Side-chain swaps in a minibinder against a RelA/SpoT domain-containing protein

The target, from Eubacteriales: MEAIEENINDIAGVRVICSFCEDIYMLANCLLKQDDITLIEIKDYIKKPKPNGYRSLHLIISVPIFLKDEKRDMKVEVQLRTIAMDFWASLEHKIRYKKNLSEDLQKELAEELLYCANQSAELDMKMQKIRNKI

The starting binder, 73 residues long: MKKKKRNIYVKIEFDLYKPPKNKKQAKLIIKSYKFIAKRFRKILKKIGVADIKVKLDKNQKDLFKALFKLASQ

In silico complex, binder last:
Amino acid sequence: MEAIEENINDIAGVRVICSFCEDIYMLANCLLKQDDITLIEIKDYIKKPKPNGYRSLHLIISVPIFLKDEKRDMKVEVQLRTIAMDFWASLEHKIRYKKNLSEDLQKELAEELLYCANQSAELDMKMQKIRNKI
Amino acid sequence: MKKKKRNIYVKIEFDLYKPPKNKKQAKLIIKSYKFIAKRFRKILKKIGVADIKVKLDKNQKDLFKALFKLASQ
């Protein structure tokens, strides 16, 4: 049975939210070891954050979906984040789409958000080190 | 000898950025979400997460309700 490829990356997504960065990578590795999942692309914004401070692990995968006698290889994006990364992303999104902010205020808030992202990443690392001691 | 159970926090949330093109695409999206959730549940069970609870908050319930409505037209 030949599969039809379908891309839903721009329509739908999955977020996986964990307490610790190590759990993100462990779950990603486990997911990619599934026999019927194919890795298409990794975008590691934890190791290489976006310029605005955004951190997340993006996996673009192909998953087999059967619909009556059809097989579809669905291209899906999975984003893995810590709780702090997910909160930061939600806040940044609200600010990005807030109407009537002056350009000066937008620039100031972007700088403050970058500072918060960097401080939050340091806290994630410290809390993970505490967990690893027990 | 007593083994400690793993205590890992994992929350899975589904996002819909724009409406599906048609009924068939809505069905494929639902099945894709379910496929991925099932694989994560299998992973969590294998690594020894002792208590796996599945619940949908209001936003997730509303998203699935909208998708099911589109898929059944």

The site centred on a target strand running from Ala12 to Cys18. The binder laid its first strand alongside, pairing backbones with target Gly13, Arg15 and Ile17, and the loop that followed met target Asp10 and Ile11. The binder's first helix crossed a largely nonpolar target surface including Leu27, Leu31, Ile65, Leu67 and Val76. Every structure and outcome here came from computer prediction, and none was measured in an experiment.

Round 1 swapped Lys11Thr and Phe14Leu in the binder's strand. Lys11 had paired backbones with target Ile17 and leaned on it, while Phe14 had rested on target Val14. Predicted binding was essentially unchanged, and the starting design remained the running best. Thr11 kept the backbone bond and Leu14 still reached Val14, which probably preserved what mattered.

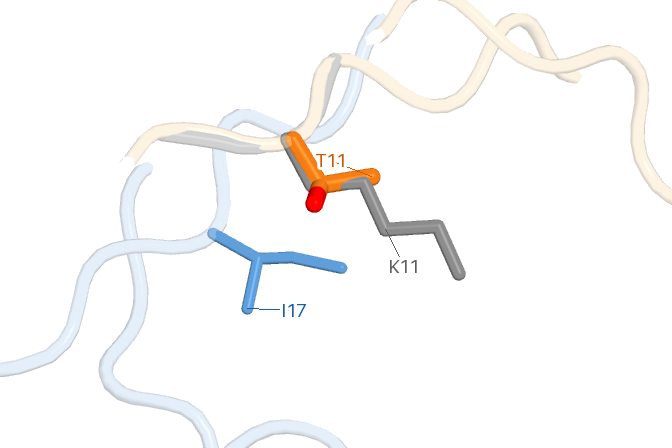
Lys11Thr beside target Ile17, with the old side chain gray, the new one orange and target residues blue. Only one of the repeated predictions is pictured each time, with dashes for its possible hydrogen bonds; the text follows the consensus of the predictions, so the two can differ.

Round 2 tried Ser32Glu and Phe35Tyr in the helix. Ser32 had only grazed the target, whereas Phe35 had covered target Ile37, Val63, Pro64 and Ile65. The pair was predicted to destabilize the complex and was dropped. The binder shifted, with Glu32 forming a salt bridge to target Arg72 and Tyr35 lying against target Ile65 and Phe66. Adding polar groups to this greasy patch may have cost more than the bridge returned.

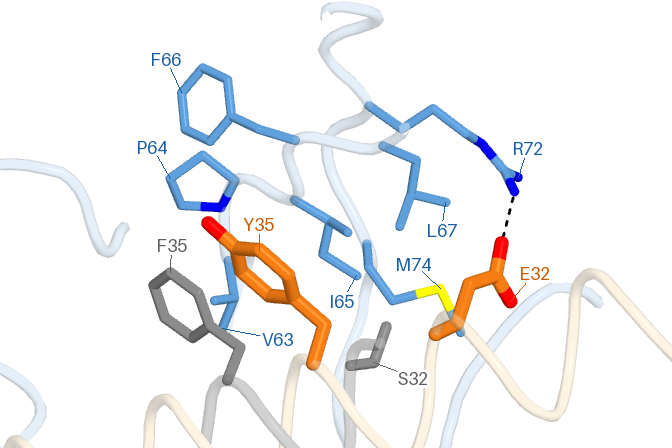
Phe35Tyr and Ser32Glu near target Val63, Ile65, Phe66 and Arg72.

Round 3 made Leu16Ala and Tyr17Phe where the strand ends. Leu16 had touched target Ile11, and Tyr17 had lain along target Asp10 to Gly13, bonding to the backbone of Ile11. This version was predicted to bind more weakly and was set aside. Ala16 made no lasting contact, Phe17 lost the backbone bond, and binder Lys18 lost its salt bridge to target Asp10. The end of the strand seemed to have loosened.

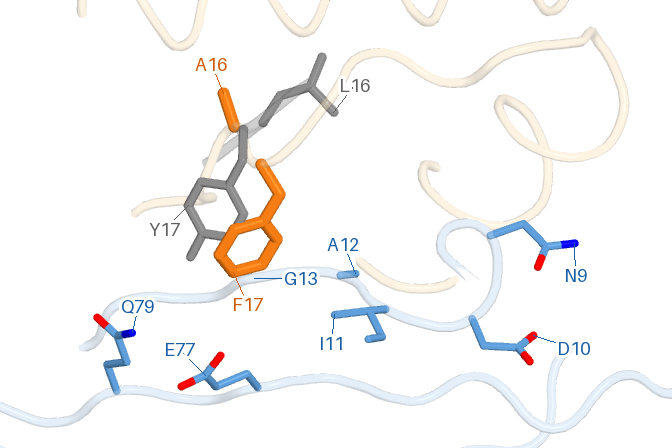
Tyr17Phe and Leu16Ala beside target Asp10, Ile11, Ala12 and Gly13.

Round 4 combined Glu13Val and Leu28Ala. Glu13 had held target Arg15 through both backbone pairing and a salt bridge, and Leu28 had pressed against target Ile65, Leu67, Arg72 and Met74. Predicted binding improved, and this design became the running best. Val13 kept the pairing and still lay against Arg15, while Ala28 touched only Met74. Lost contacts hardly explain a gain, but valine's preference for strands, or a helix settling more comfortably over alanine, might.

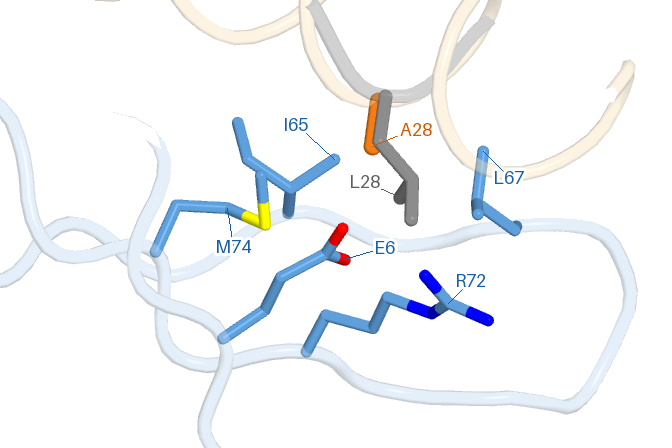
Leu28Ala among target Ile65, Leu67, Arg72 and Met74.

Round 5 introduced Val10Tyr, Phe14Leu, Lys24Arg and Ile43Phe. Val10 had skimmed target Val16 and Leu27, Phe14 had met target Val14, Lys24 had bridged to target Glu70, and Ile43 had sat on target Cys30 and Leu31. The set was expected to reduce affinity sharply and was discarded. The binder moved: Tyr10 and Phe43 both reached target Leu27, while Leu14 and Arg24 had little contact. The new rings may have crowded the interface.

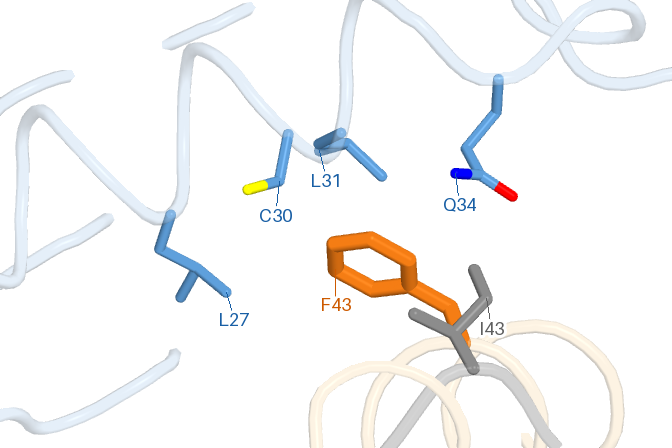
Ile43Phe near target Leu27, Cys30, Leu31 and Gln34, with the old binder laid onto the new pose.

Round 6 tested Leu16Met, Tyr17Asp, Lys27Val and Ile47Pro. Leu16 and Tyr17 had covered target Ile11 and Ala12, Lys27 had brushed target Leu67, and Ile47 had touched target Met26. Predicted binding was reduced, so none was kept. Met16 and Pro47 lost hold of the target, and Asp17 gave up the backbone bond and sat near target Asp10. Charge repulsion and a helix-breaking proline were both plausible causes.

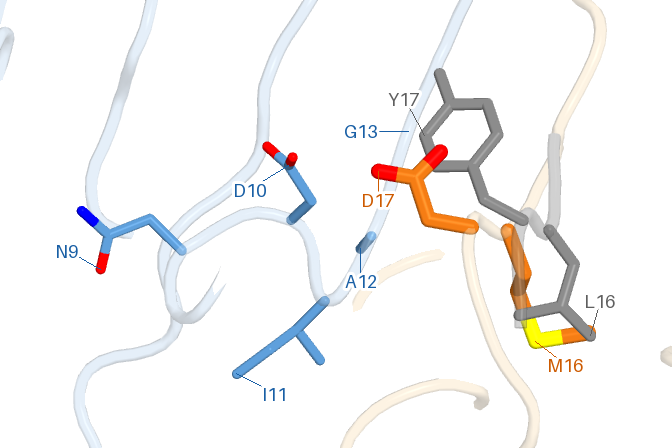
Tyr17Asp and Leu16Met beside target Asp10, Ile11 and Ala12.

Round 7 brought Arg6Lys, Lys27Leu, Ala28Leu and Phe35Leu. Arg6 had hydrogen-bonded to target Asn132, Lys27 had been at the edge of target Leu67, Ala28 had met target Met74, and Phe35 had spanned target Asp36, Ile37 and Val63 to Ile65. Together they were predicted to be damaging and were not retained. Leu27 and Leu28 added contact around Leu67, but Lys6 came free and Leu35 held only Val63. Leucine probably could not cover the ring's broad patch, and the return of Leu28 may also have contributed.

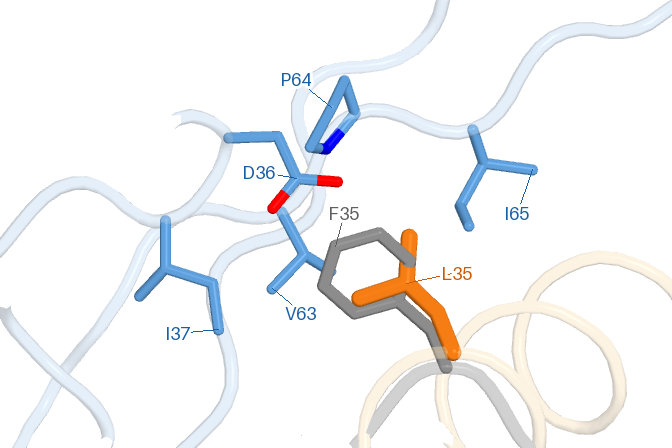
Phe35Leu facing target Asp36, Ile37, Val63, Pro64 and Ile65.

Round 8 swapped Ile8Val, Tyr9Ile, Leu16Gln and Gln25Pro. Ile8 had touched target Asp23, Tyr9 target Ile83, and Leu16 target Ile11 and Ala12, while Gln25 had hydrogen-bonded to target Glu6. The design was predicted to bind much more weakly and was abandoned. All the new side chains made faint contact at most, and binder Tyr17 lost its backbone bond to target Ile11. A polar residue at 16 and a proline in the helix may have unsettled this corner.

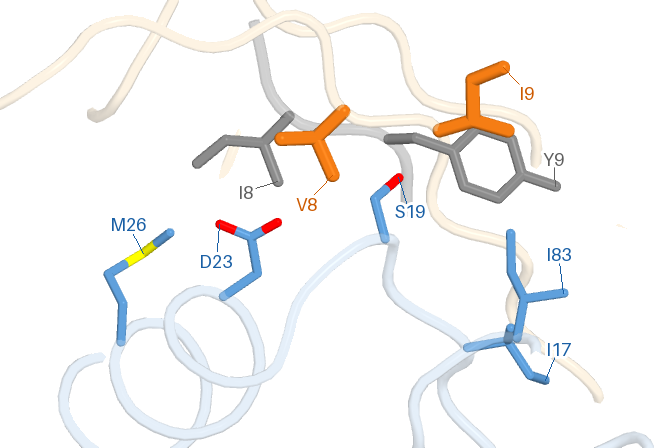
Tyr9Ile and Ile8Val near target Ile17, Ser19, Asp23 and Ile83.

Round 9 made Tyr9Gly, Lys11Gln, Tyr33Leu and Ile43Val. Tyr9 had rested on target Ile83, Lys11 on target Ile17, Tyr33 on target Ala12 and Val14, and Ile43 on target Cys30 and Leu31. The swaps were predicted to be tolerated, and the running best stood. Gly9 and Leu33 only brushed the target, Val43 kept Cys30, and Gln11 kept the backbone bond. The lost side-chain contacts were apparently dispensable.

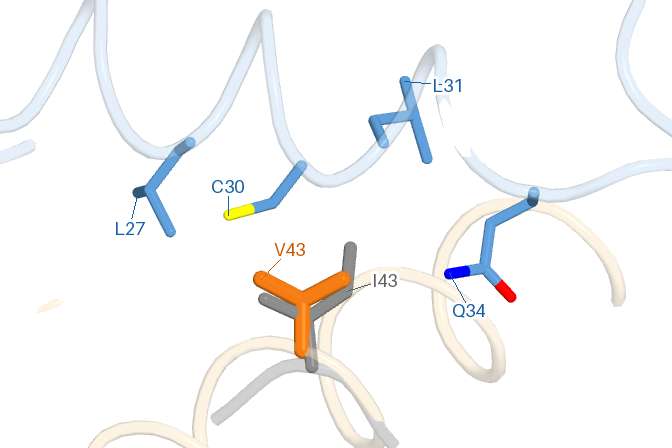
Ile43Val beside target Leu27, Cys30, Leu31 and Gln34.

Round 10 tried Val13Trp, Asp15Thr, Phe35Met and Ile36Phe. Val13 had lain against target Arg15, and Asp15 had formed a salt bridge with it. Phe35 had covered the patch around target Pro64, and Ile36 had met target Val14 and Val76. Predicted binding fell steeply, and the set was rejected. Backbone pairing survived, but the bridge went, Met35 made only glancing contact, and Phe36 lay against target Val14, Leu31, Ile61 and Val78. Losing the ring at 35 while adding bulk at 36 may have spoiled the helix's fit.

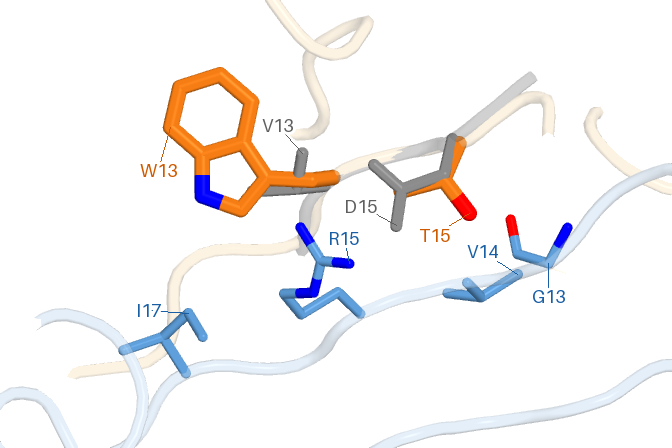
Asp15Thr and Val13Trp along target Gly13, Val14, Arg15 and Ile17.

Round 11 combined Lys5Tyr, Asp15Asn, Lys27Gln and Ile47Phe. Lys5 had had no regular partner, Asp15 had bridged to target Arg15, Lys27 had grazed target Leu67, and Ile47 had touched target Met26. The combination was expected to enhance affinity and became the running best. Tyr5 and Phe47 both lay against Met26, Asn15 hydrogen-bonded to Arg15, and Gln27 stayed peripheral. Binder Lys4 also reached target Glu22 and Arg131. Aromatic rings suit methionine's flexible, nonpolar side chain and may have helped, though no swap was tested alone.

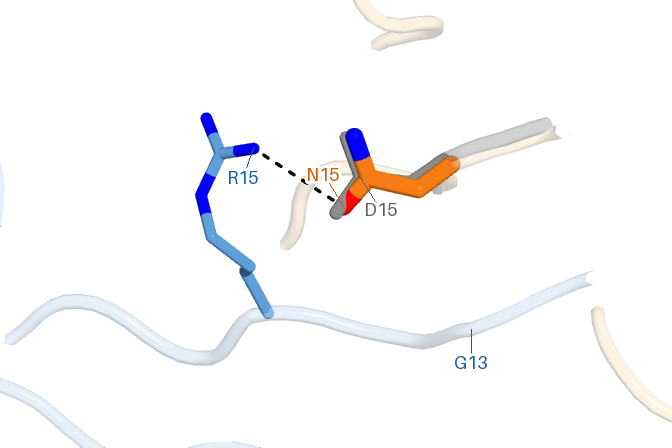
Asp15Asn beside target Gly13 and Arg15.

Round 12 introduced Asn15Gln, Leu16Phe, Lys31Tyr and Arg39Ala. Asn15 had bonded to target Arg15, Leu16 had covered target Ile11 and Ala12, Lys31 had bonded to the backbone of target Phe66, and Arg39 had bridged to target Asp36. These were predicted to destabilize the complex severely and were dropped. Gln15 kept its bond, but Phe16 lost Ile11, and the polar links from 31 and 39 disappeared, as did those of binder Lys4. The losses probably added up.

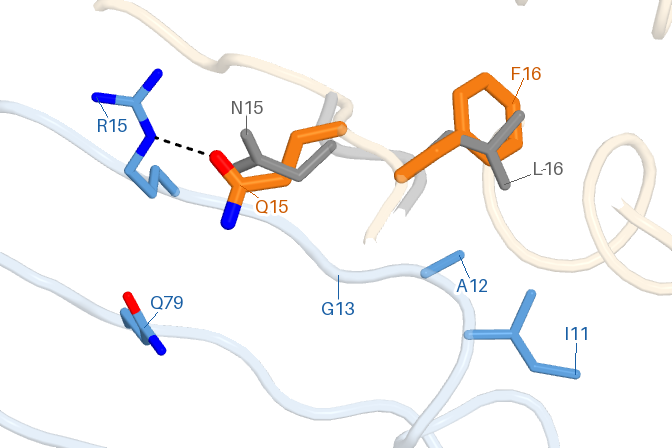
Asn15Gln and Leu16Phe near target Ile11, Ala12, Gly13 and Arg15.

Round 13 tested Tyr17Phe, Lys24Leu, Lys31Leu and Phe40Thr. Tyr17 had held target Ile11 and Ala12, both lysines had touched target Leu67, and Phe40 had nestled among target Val16, Leu27, Leu31 and Val78. Predicted binding was reduced, leaving the running best in place. Phe17 and Leu24 kept their predecessors' contacts, Leu31 of the binder lost the bond to target Phe66, and Thr40 scarcely reached the target. Emptying the hydrophobic pocket at 40 was a likely cost.

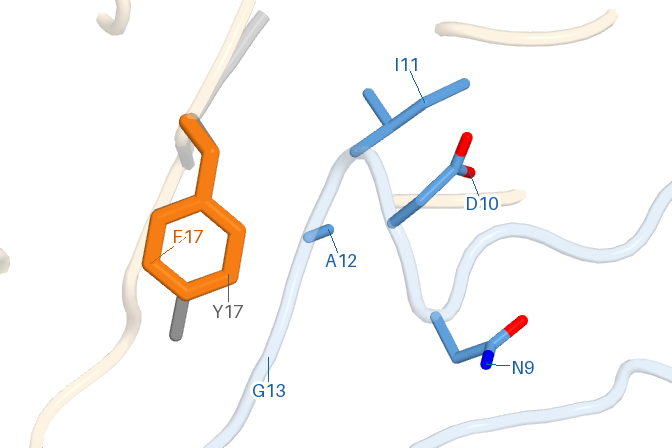
Tyr17Phe beside target Asp10, Ile11, Ala12 and Gly13.

Round 14 made Ile12Glu and Tyr17Arg. Ile12 had only skimmed target Val14 and Arg15, and Tyr17 had lain on target Ile11 and Ala12. The pair was predicted to bind more weakly and was not kept. Arg17 retained the backbone bond, added another hydrogen bond to target Asn9 and bridged to target Glu77, but lost the ring's packing. Exposed polar links may have been poor compensation, or Glu12, still marginal to the interface, may have weakened the binder's strand.

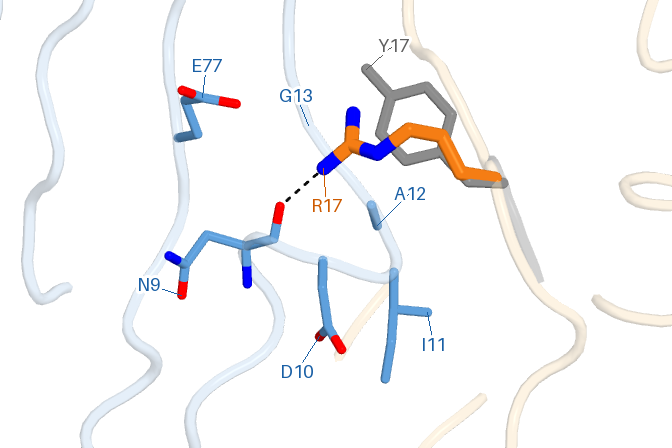
Tyr17Arg near target Asn9, Ile11, Ala12 and Glu77.

Round 15 swapped Val10Ile, Val13Ala, Lys18Ser and Leu44Arg. Val10 had brushed target Leu27, Val13 had paired with target Arg15, Lys18 had bridged to target Asp10, and Leu44 had rested on target Leu27. The set was predicted to be highly damaging and was discarded. Ile10 reached Leu27 and Ala13 kept its contacts, but Ser18 lost the bridge, Arg44 found no partner and binder Lys4 let go. A charge at 44 probably suited the nonpolar surroundings poorly.

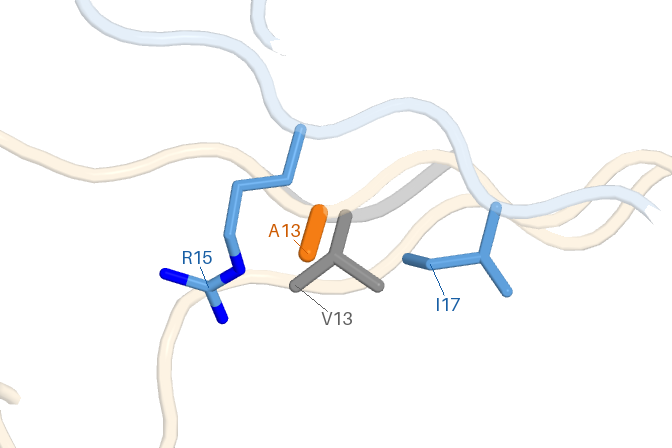
Val13Ala beside target Arg15 and Ile17.

Round 16 tried Tyr9Ile and Asn15His. Tyr9 had touched target Cys18 and Ile83, and Asn15 had bonded to target Gly13 and Arg15. Predicted binding stayed about level, so the running best was retained. Ile9 met target Val16 and Leu27, and His15 kept the Gly13 pairing while bonding to the backbone of target Val14. Binder Lys4 lost its links here too, suggesting that they were replaceable.

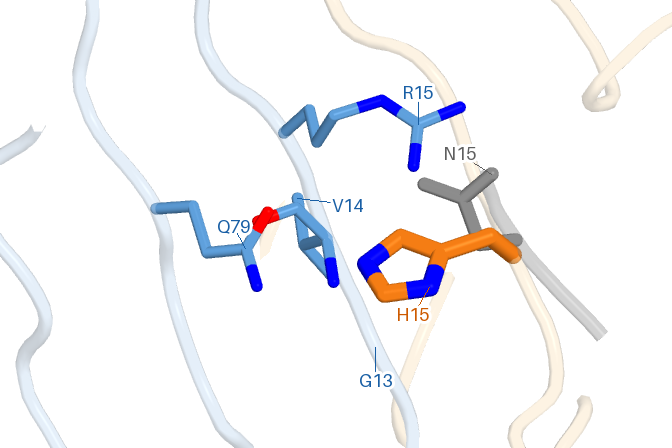
Asn15His along target Gly13, Val14 and Arg15.

Round 17 made Lys3Gly and Lys24Arg. Lys3 had grazed target Ile134, and Lys24 had leaned on target Leu67. Both were predicted to be tolerated, with no gain to carry forward. Gly3 made no contact, and Arg24 lay against target Arg72 despite their like charges. These positions probably sat too near the rim to matter much.

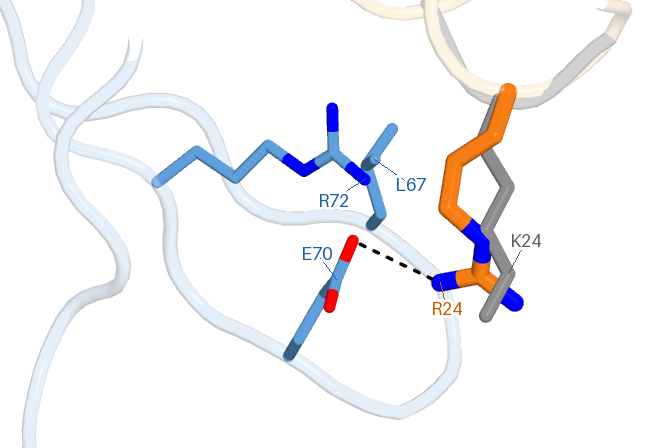
Lys24Arg near target Leu67, Glu70 and Arg72.

Round 18 combined Ile36Leu and Leu44Lys. Ile36 had fitted among target Val14, Ile61, Val76 and Val78, and Leu44 had touched target Leu27. The pair was expected to reduce affinity greatly and was rejected. Leu36 made only light contact, and Lys44, like arginine before it, made none that lasted. The pocket may need isoleucine's particular branching, though the charge at 44 could equally have been responsible.

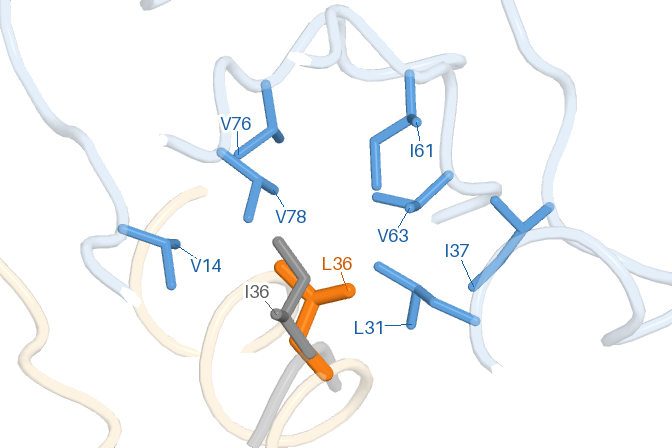
Ile36Leu among target Val14, Ile61, Val76 and Val78.

The best design overall came from round 11 and carried Lys5Tyr, Glu13Val, Asp15Asn, Lys27Gln, Leu28Ala and Ile47Phe. It was predicted to bind more tightly than the start, with a confidently modelled interface.

Its sequence: MKKKYRNIYVKIVFNLYKPPKNKKQAQAIIKSYKFIAKRFRKILKKFGVADIKVKLDKNQKDLFKALFKLASQ

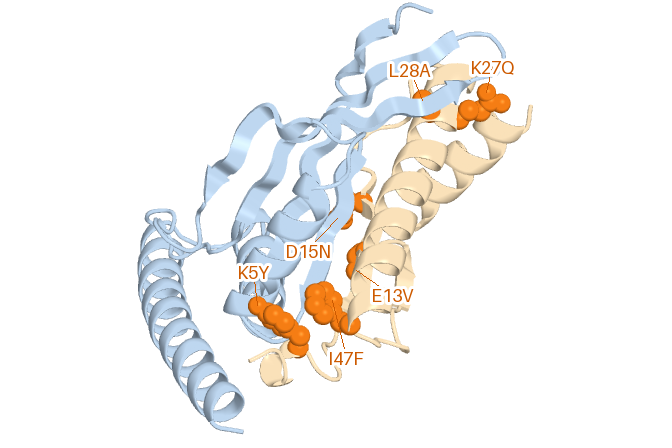
The final complex, with the target pale blue, the binder pale orange and the side chains that differ from the start as orange spheres.

The predictions favored a binder that paired its backbone with target Ile11, Gly13, Arg15 and Ile17, without needing an acidic side chain at 13 or 15. They favored Leu16 and Tyr17 over target Ile11 and Ala12, since every design that replaced either fared worse. Along the helix they favored a broad nonpolar ring at 35, isoleucine at 36, phenylalanine at 40 and leucine at 44, flanked by Lys31 and Arg39 making polar links. Small Ala28 and aromatic residues at 5 and 47, against target Met26, accompanied the gains, while binder positions 3, 9, 11 and 24 accepted changes. Because swaps always came in groups, these preferences remained inferences. The predictions disfavored designs with proline in the helix, a charge at 44, smaller side chains at 35 or 40, or nonpolar packing traded for new salt bridges.